# Side-chain changes in a minibinder for ribosomal protein L18e

Our target is the 50S ribosomal protein L18e from a Thermoplasmata archaeon.

Target sequence: MAPILDKQNPELSHAVRELQIAAKVNDAAIWGAVAQRLGRARHQTNPVNVGHLNRLVRGEEVVVVPGKLLADGSISKPITVAAFQCSPAARSKIQAAGGVVLTIHELIKSKPDGAGVRIFG

Starting binder, 90 residues: QKESFQDKIIKFLEKIKKKIKAAGKDTKKIKKTAKEIEKDYEEFVKEALEYEEEYEDDDFEFLMILLKENVKIMIKRLMKRLKKVAKKQQ

Every structure and every change in binding we discuss is a prediction, not a measurement.

## Round 1: Glu69

We begin with phenylalanine in place of Glu69, a residue on the binder's third helix that forms a salt bridge with the target's Lys109. After this change, the binder is predicted to hold on far more loosely than the starting design does. No reliable bound arrangement emerges, perhaps because a bulky ring suits this polar spot poorly.

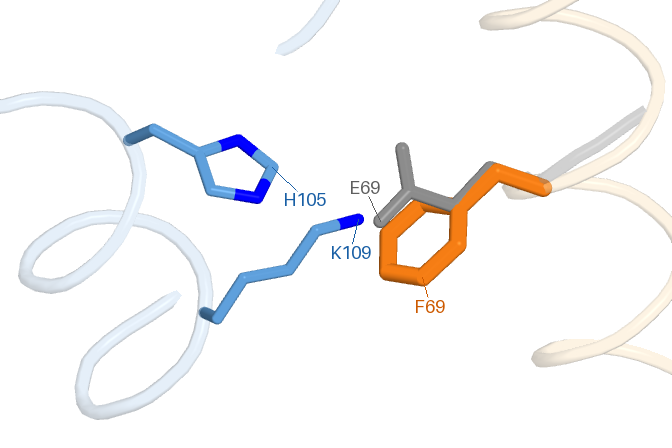
Phenylalanine (orange) in place of Glu69 (gray), overlaid on the earlier pose, with target His105 and Lys109 (blue). Only one of the repeated predictions is pictured each time, with dashes for its possible hydrogen bonds; a bond that most other predictions lack is treated as absent in the text.

## Round 2: Phe62

On the same helix, take leucine in place of Phe62, whose ring rests against the target's His14. In this mutant, predicted binding is diminished. Leucine touches target Ser13, His14 and Arg17, but the binder shifts: its Leu66 reaches target Ile21, while its Asp59 stops packing against Arg17. Leucine may simply offer these polar neighbors too little.

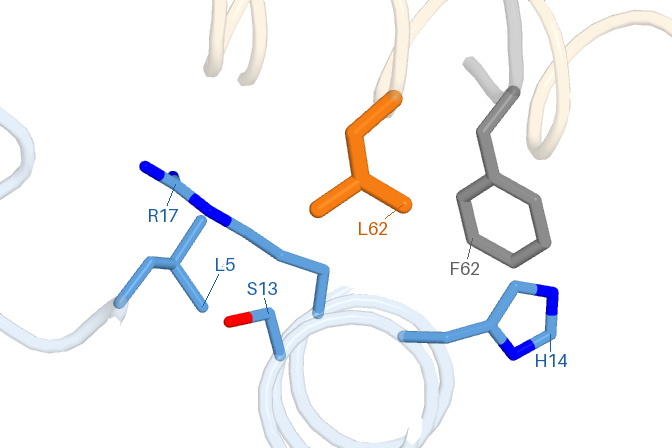
Leucine in place of Phe62, with target Leu5, Ser13, His14 and Arg17.

## Round 3: Leu63

Next door, the binder's Leu63 lies against the target's Arg17. Should the binder carry arginine in place of Leu63, its predicted affinity will fall steeply. The complex cannot be modelled with confidence, plausibly because we have put one positive charge beside another.

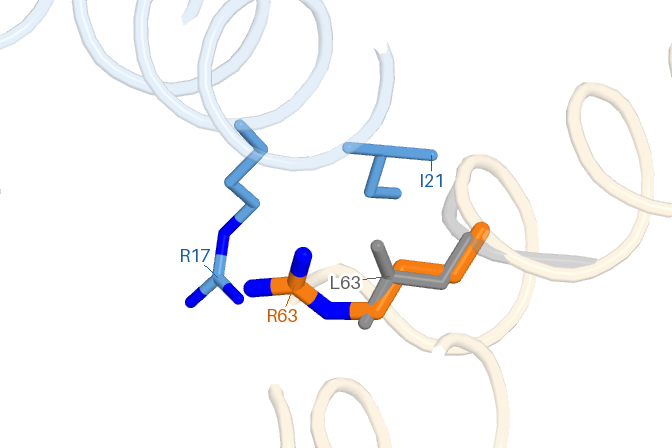
Arginine in place of Leu63, overlaid on the earlier pose, with target Arg17 and Ile21.

## Round 4: Phe62

Now consider aspartate in place of Phe62, again removing the ring beside the target's His14. Carrying it, the binder forms a stronger predicted interaction, and this becomes the running best.

Aspartate stays against His14, hydrogen-bonds to it and forms a salt bridge with target Arg17. Binder Leu66 gains contact with target His14, Arg17 and Ile21. In exchange, binder Gln6 lets go of Arg17, and binder Lys17 loses its salt bridge to target Asp27. Set beside leucine, this suggests that the site rewards polar, charged partnership over hydrophobic bulk.

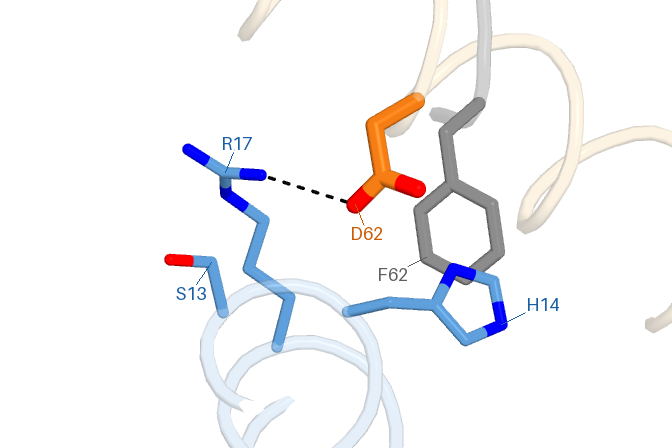
Aspartate in place of Phe62, with target Ser13, His14 and Arg17.

## Round 5: Leu66

One turn along, we have glutamine in place of Leu66, which nestles among the target's His14, Arg17, Glu18 and Ile21. After this change, the modelled binder holds on far more loosely than the running best does, with no dependable placement. Even these charged residues have nonpolar stems, and leucine probably covers them, along with Ile21, better than an amide can.

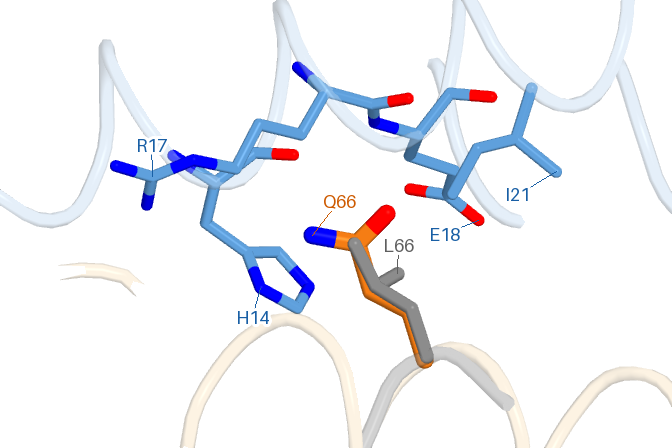
Glutamine in place of Leu66, overlaid on the earlier pose, with target His14, Arg17, Glu18 and Ile21.

## Round 6: Ile10

On the binder's first helix, we try leucine in place of Ile10, which leans on the target's Ile21 and Lys24. The mutant's predicted binding is greatly diminished.

Leucine keeps both neighbors, but contacts rearrange elsewhere. Binder Gln6 leaves target Ile21, binder Arg77 trades its hydrogen bond to the target's Lys109 backbone for one to Asn26, and binder Lys17 gains bonds to target Asp27 and the Lys24 backbone. None of this clearly explains so large a loss, though isoleucine's branching may matter.

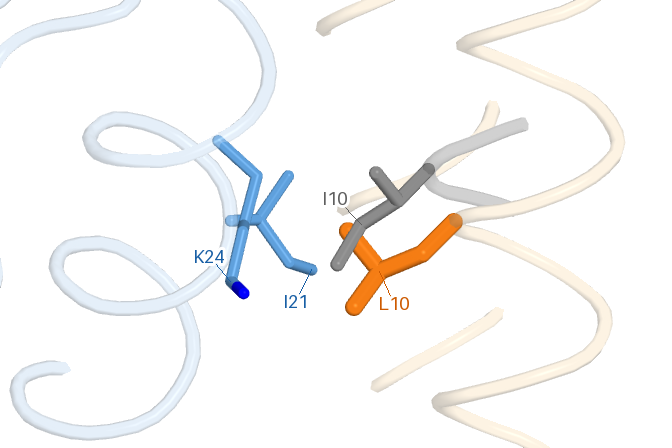
Leucine in place of Ile10, with target Ile21 and Lys24.

## Round 7: Ile73

Back on the third helix, Ile73 rests on the target's Lys109. Should the binder carry leucine in place of Ile73, its predicted affinity will hold about steady. Leucine makes the same contact, so the flexible lysine seems to accept either shape. The running best keeps isoleucine.

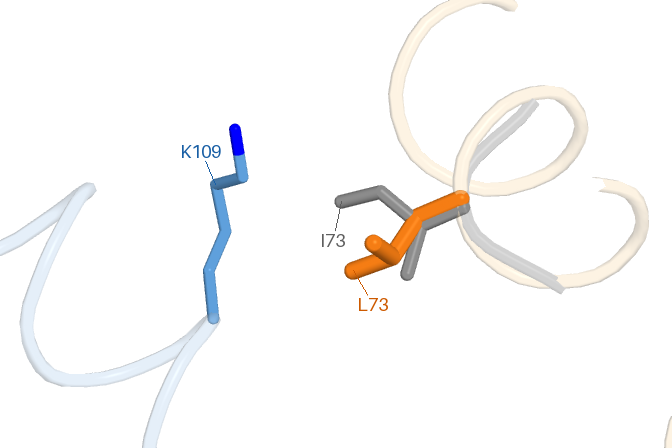
Leucine in place of Ile73, with target Lys109.

## Round 8: Glu69

Here is glutamine in place of Glu69, which in the running best only grazes the target's His105. Carrying it, the binder forms a far weaker predicted interaction and finds no trustworthy docking position. Glutamine keeps the length while dropping the charge, but such a faint original contact does not explain the result.

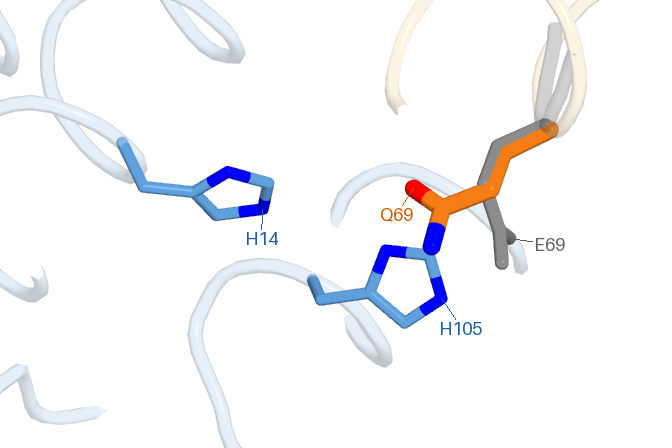
Glutamine in place of Glu69, overlaid on the earlier pose, with target His14 and His105.

## Round 9: Ile10

We return to the binder's contact with target Ile21 and Lys24, with tyrosine in place of Ile10. After this change, the predicted hold is far looser than that of the running best. The binder's placement becomes uncertain. With leucine also faring badly, we can infer that this site is particular about shape.

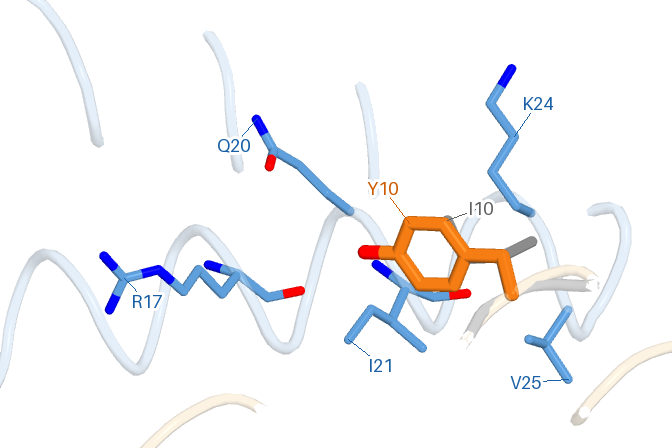
Tyrosine in place of Ile10, overlaid on the earlier pose, with target Arg17, Gln20, Ile21, Lys24 and Val25.

## Round 10: Ile73

Now take tyrosine in place of Ile73, against the target's Lys109. In this mutant, computed binding is diminished. Tyrosine keeps that contact and hydrogen-bonds to the Lys109 backbone, but binder Arg77 loses its own bond there. Binder Lys76 also moves away from the like-charged Lys109, which evidently does not compensate. The ring may crowd a site where leucine fits.

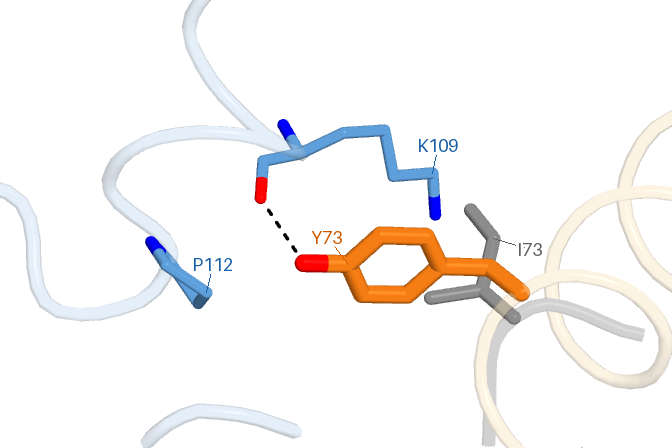
Tyrosine in place of Ile73, with target Lys109 and Pro112.

## Round 11: Asp59

Asp59, on the binder's third helix, lies against the target's Arg17 and forms a salt bridge with it. Should the binder carry isoleucine in place of Asp59, its predicted affinity will fall sharply. No convincing complex appears, probably because a hydrocarbon cannot replace the charge pairing.

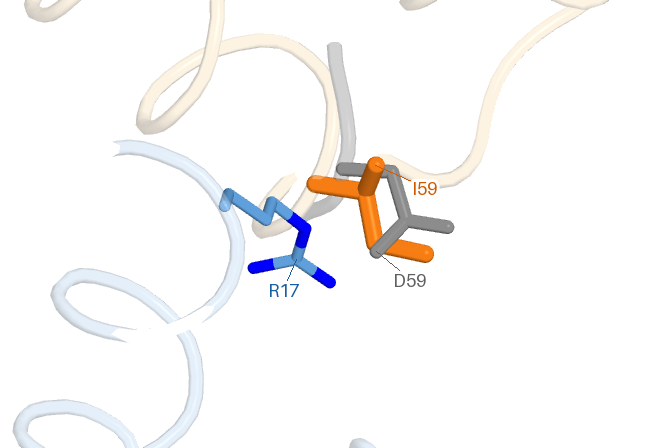
Isoleucine in place of Asp59, overlaid on the earlier pose, with target Arg17.

## Round 12: Arg77

Farther along that helix comes tryptophan in place of Arg77, which hydrogen-bonds to the target's Lys109 backbone and touches Pro112 in a target loop. Carrying it, the binder forms a weaker predicted interaction than the running best. Tryptophan makes no lasting contact, and binder Asp59 stops packing against target Arg17. A rigid ring likely lacks arginine's reach to that backbone.

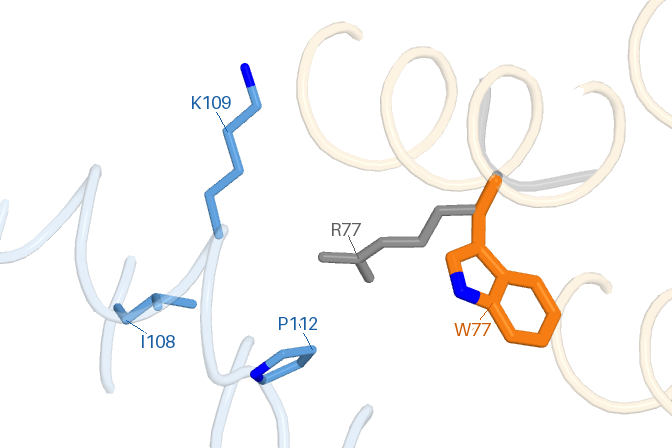
Tryptophan in place of Arg77, with target Ile108, Lys109 and Pro112.

## Round 13: Glu14

On the binder's first helix, we put aspartate in place of Glu14, which just brushes the target's Lys24. After this change, the binder is expected to hold on more loosely than the running best does. Aspartate has no persistent target contact, although binder Lys17 regains its salt bridge with target Asp27. Shorter reach or aspartate's poorer helix propensity could be responsible.

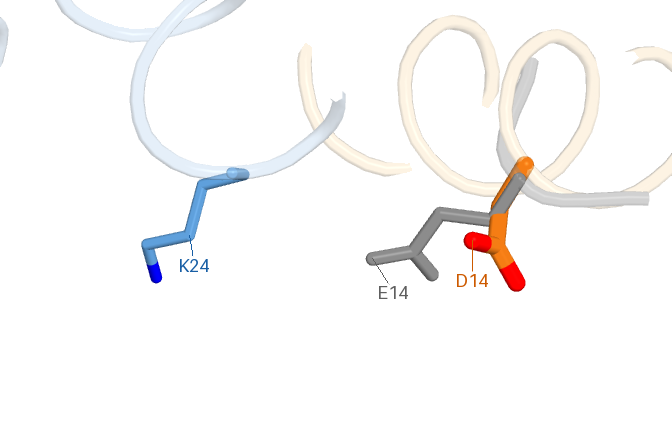
Aspartate in place of Glu14, with target Lys24.

## Round 14: Ile65

Next is serine in place of Ile65, a third-helix residue that skims the target's His14. The mutant's predicted binding is enhanced, and we carry serine forward alongside Asp62. Serine also only skims His14, but binder Glu69 now sits against target His105 and hydrogen-bonds to it. Removing bulk may let the helix settle more comfortably.

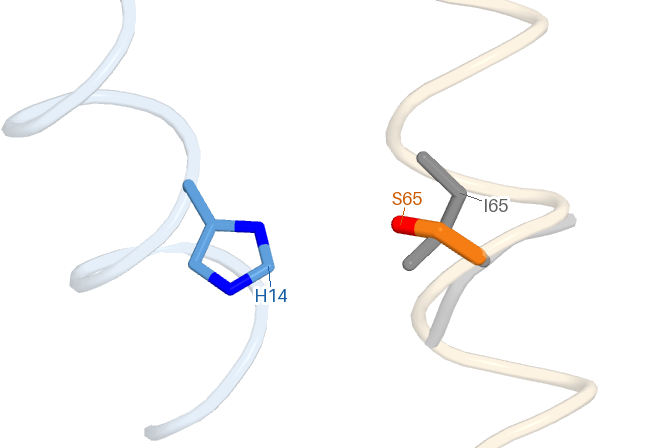
Serine in place of Ile65, with target His14.

## Round 15: Lys17

Lys17, on the binder's first helix, hydrogen-bonds to the backbone of the target's Val25. Should the binder carry arginine in place of Lys17, its predicted affinity will fall. The backbone bond survives, but binder Glu69 loses its hydrogen bond to target His105. The larger head group may nudge the binder, though the local contacts leave the cause unclear.

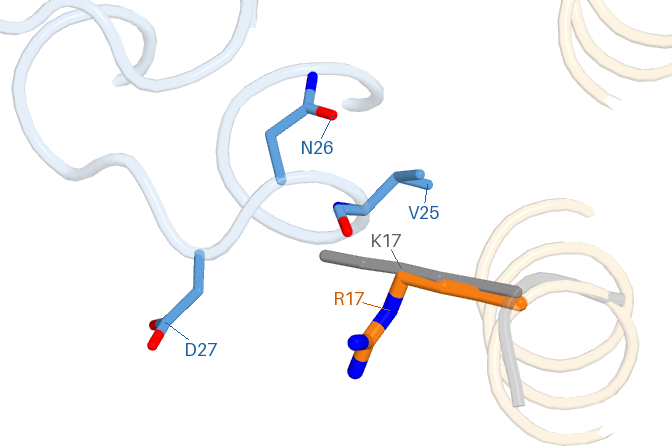
Arginine in place of binder Lys17, with target Val25, Asn26 and Asp27.

## Round 16: Glu69

Consider threonine in place of Glu69, which now lies against the target's His105 and hydrogen-bonds to it. Carrying threonine, the binder forms a stronger predicted interaction than the running best, and we keep the change.

Threonine makes only glancing contact with His105, so the contacts do not explain the gain. Since phenylalanine and glutamine both fare badly, a compact side chain may suit an uncharged residue here. Those two were tried without Ser65, however, so the comparison is imperfect.

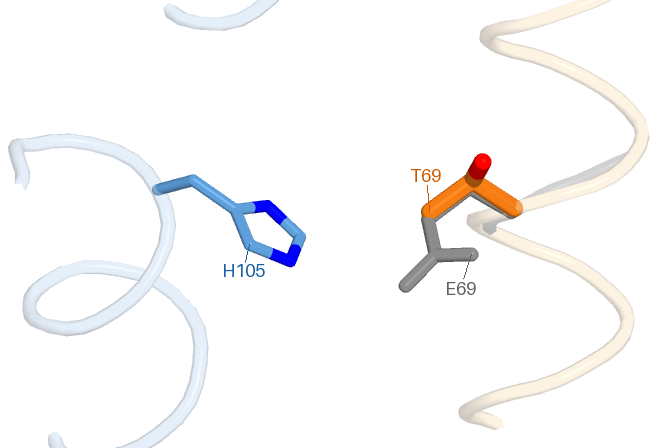
Threonine in place of Glu69, with target His105.

## What this target wants

The best design overall combines Asp62, Ser65 and Thr69. Its interface is modelled with confidence, and it is predicted to bind far better than the starting design.

Final binder: QKESFQDKIIKFLEKIKKKIKAAGKDTKKIKKTAKEIEKDYEEFVKEALEYEEEYEDDDFEDLMSLLKTNVKIMIKRLMKRLKKVAKKQQ

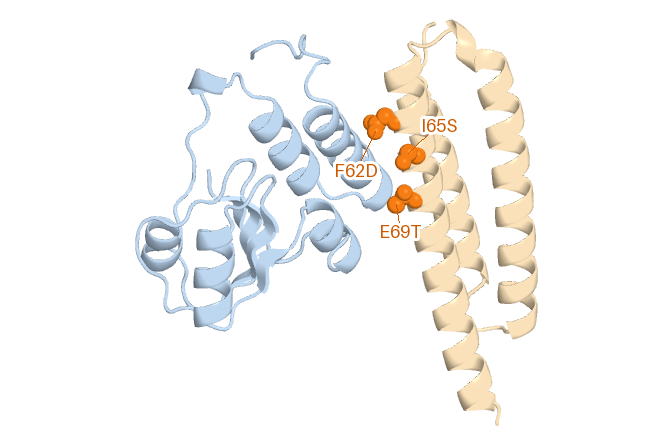
The whole final complex, with the target in pale blue, the binder in pale orange and the changed side chains as orange spheres.

The predictions favor acidic side chains at binder positions 59 and 62, pairing with the target's Arg17, with Asp62 also bonding to target His14. Beside them, they favor leucines at 63 and 66, covering the nonpolar parts of Arg17 and its surroundings. Small polar residues do well at 65 and 69.

Around the target's Lys109, they favor isoleucine or leucine at binder position 73 and arginine at 77 to reach the backbone. On the binder's first helix, they favor isoleucine at 10 against target Ile21 and Lys24, glutamate at 14, and lysine at 17 for the target's Val25 backbone. Binder Gln6 and Leu13 also make contact but go untested.

They disfavor an added positive charge beside the target's Arg17, hydrophobic residues replacing its acidic partners, an amide at 66 or 69, and aromatic rings at 10, 69, 73 or 77. Even conservative swaps on the first helix lower predicted binding, so shape appears to deserve as much care as chemistry.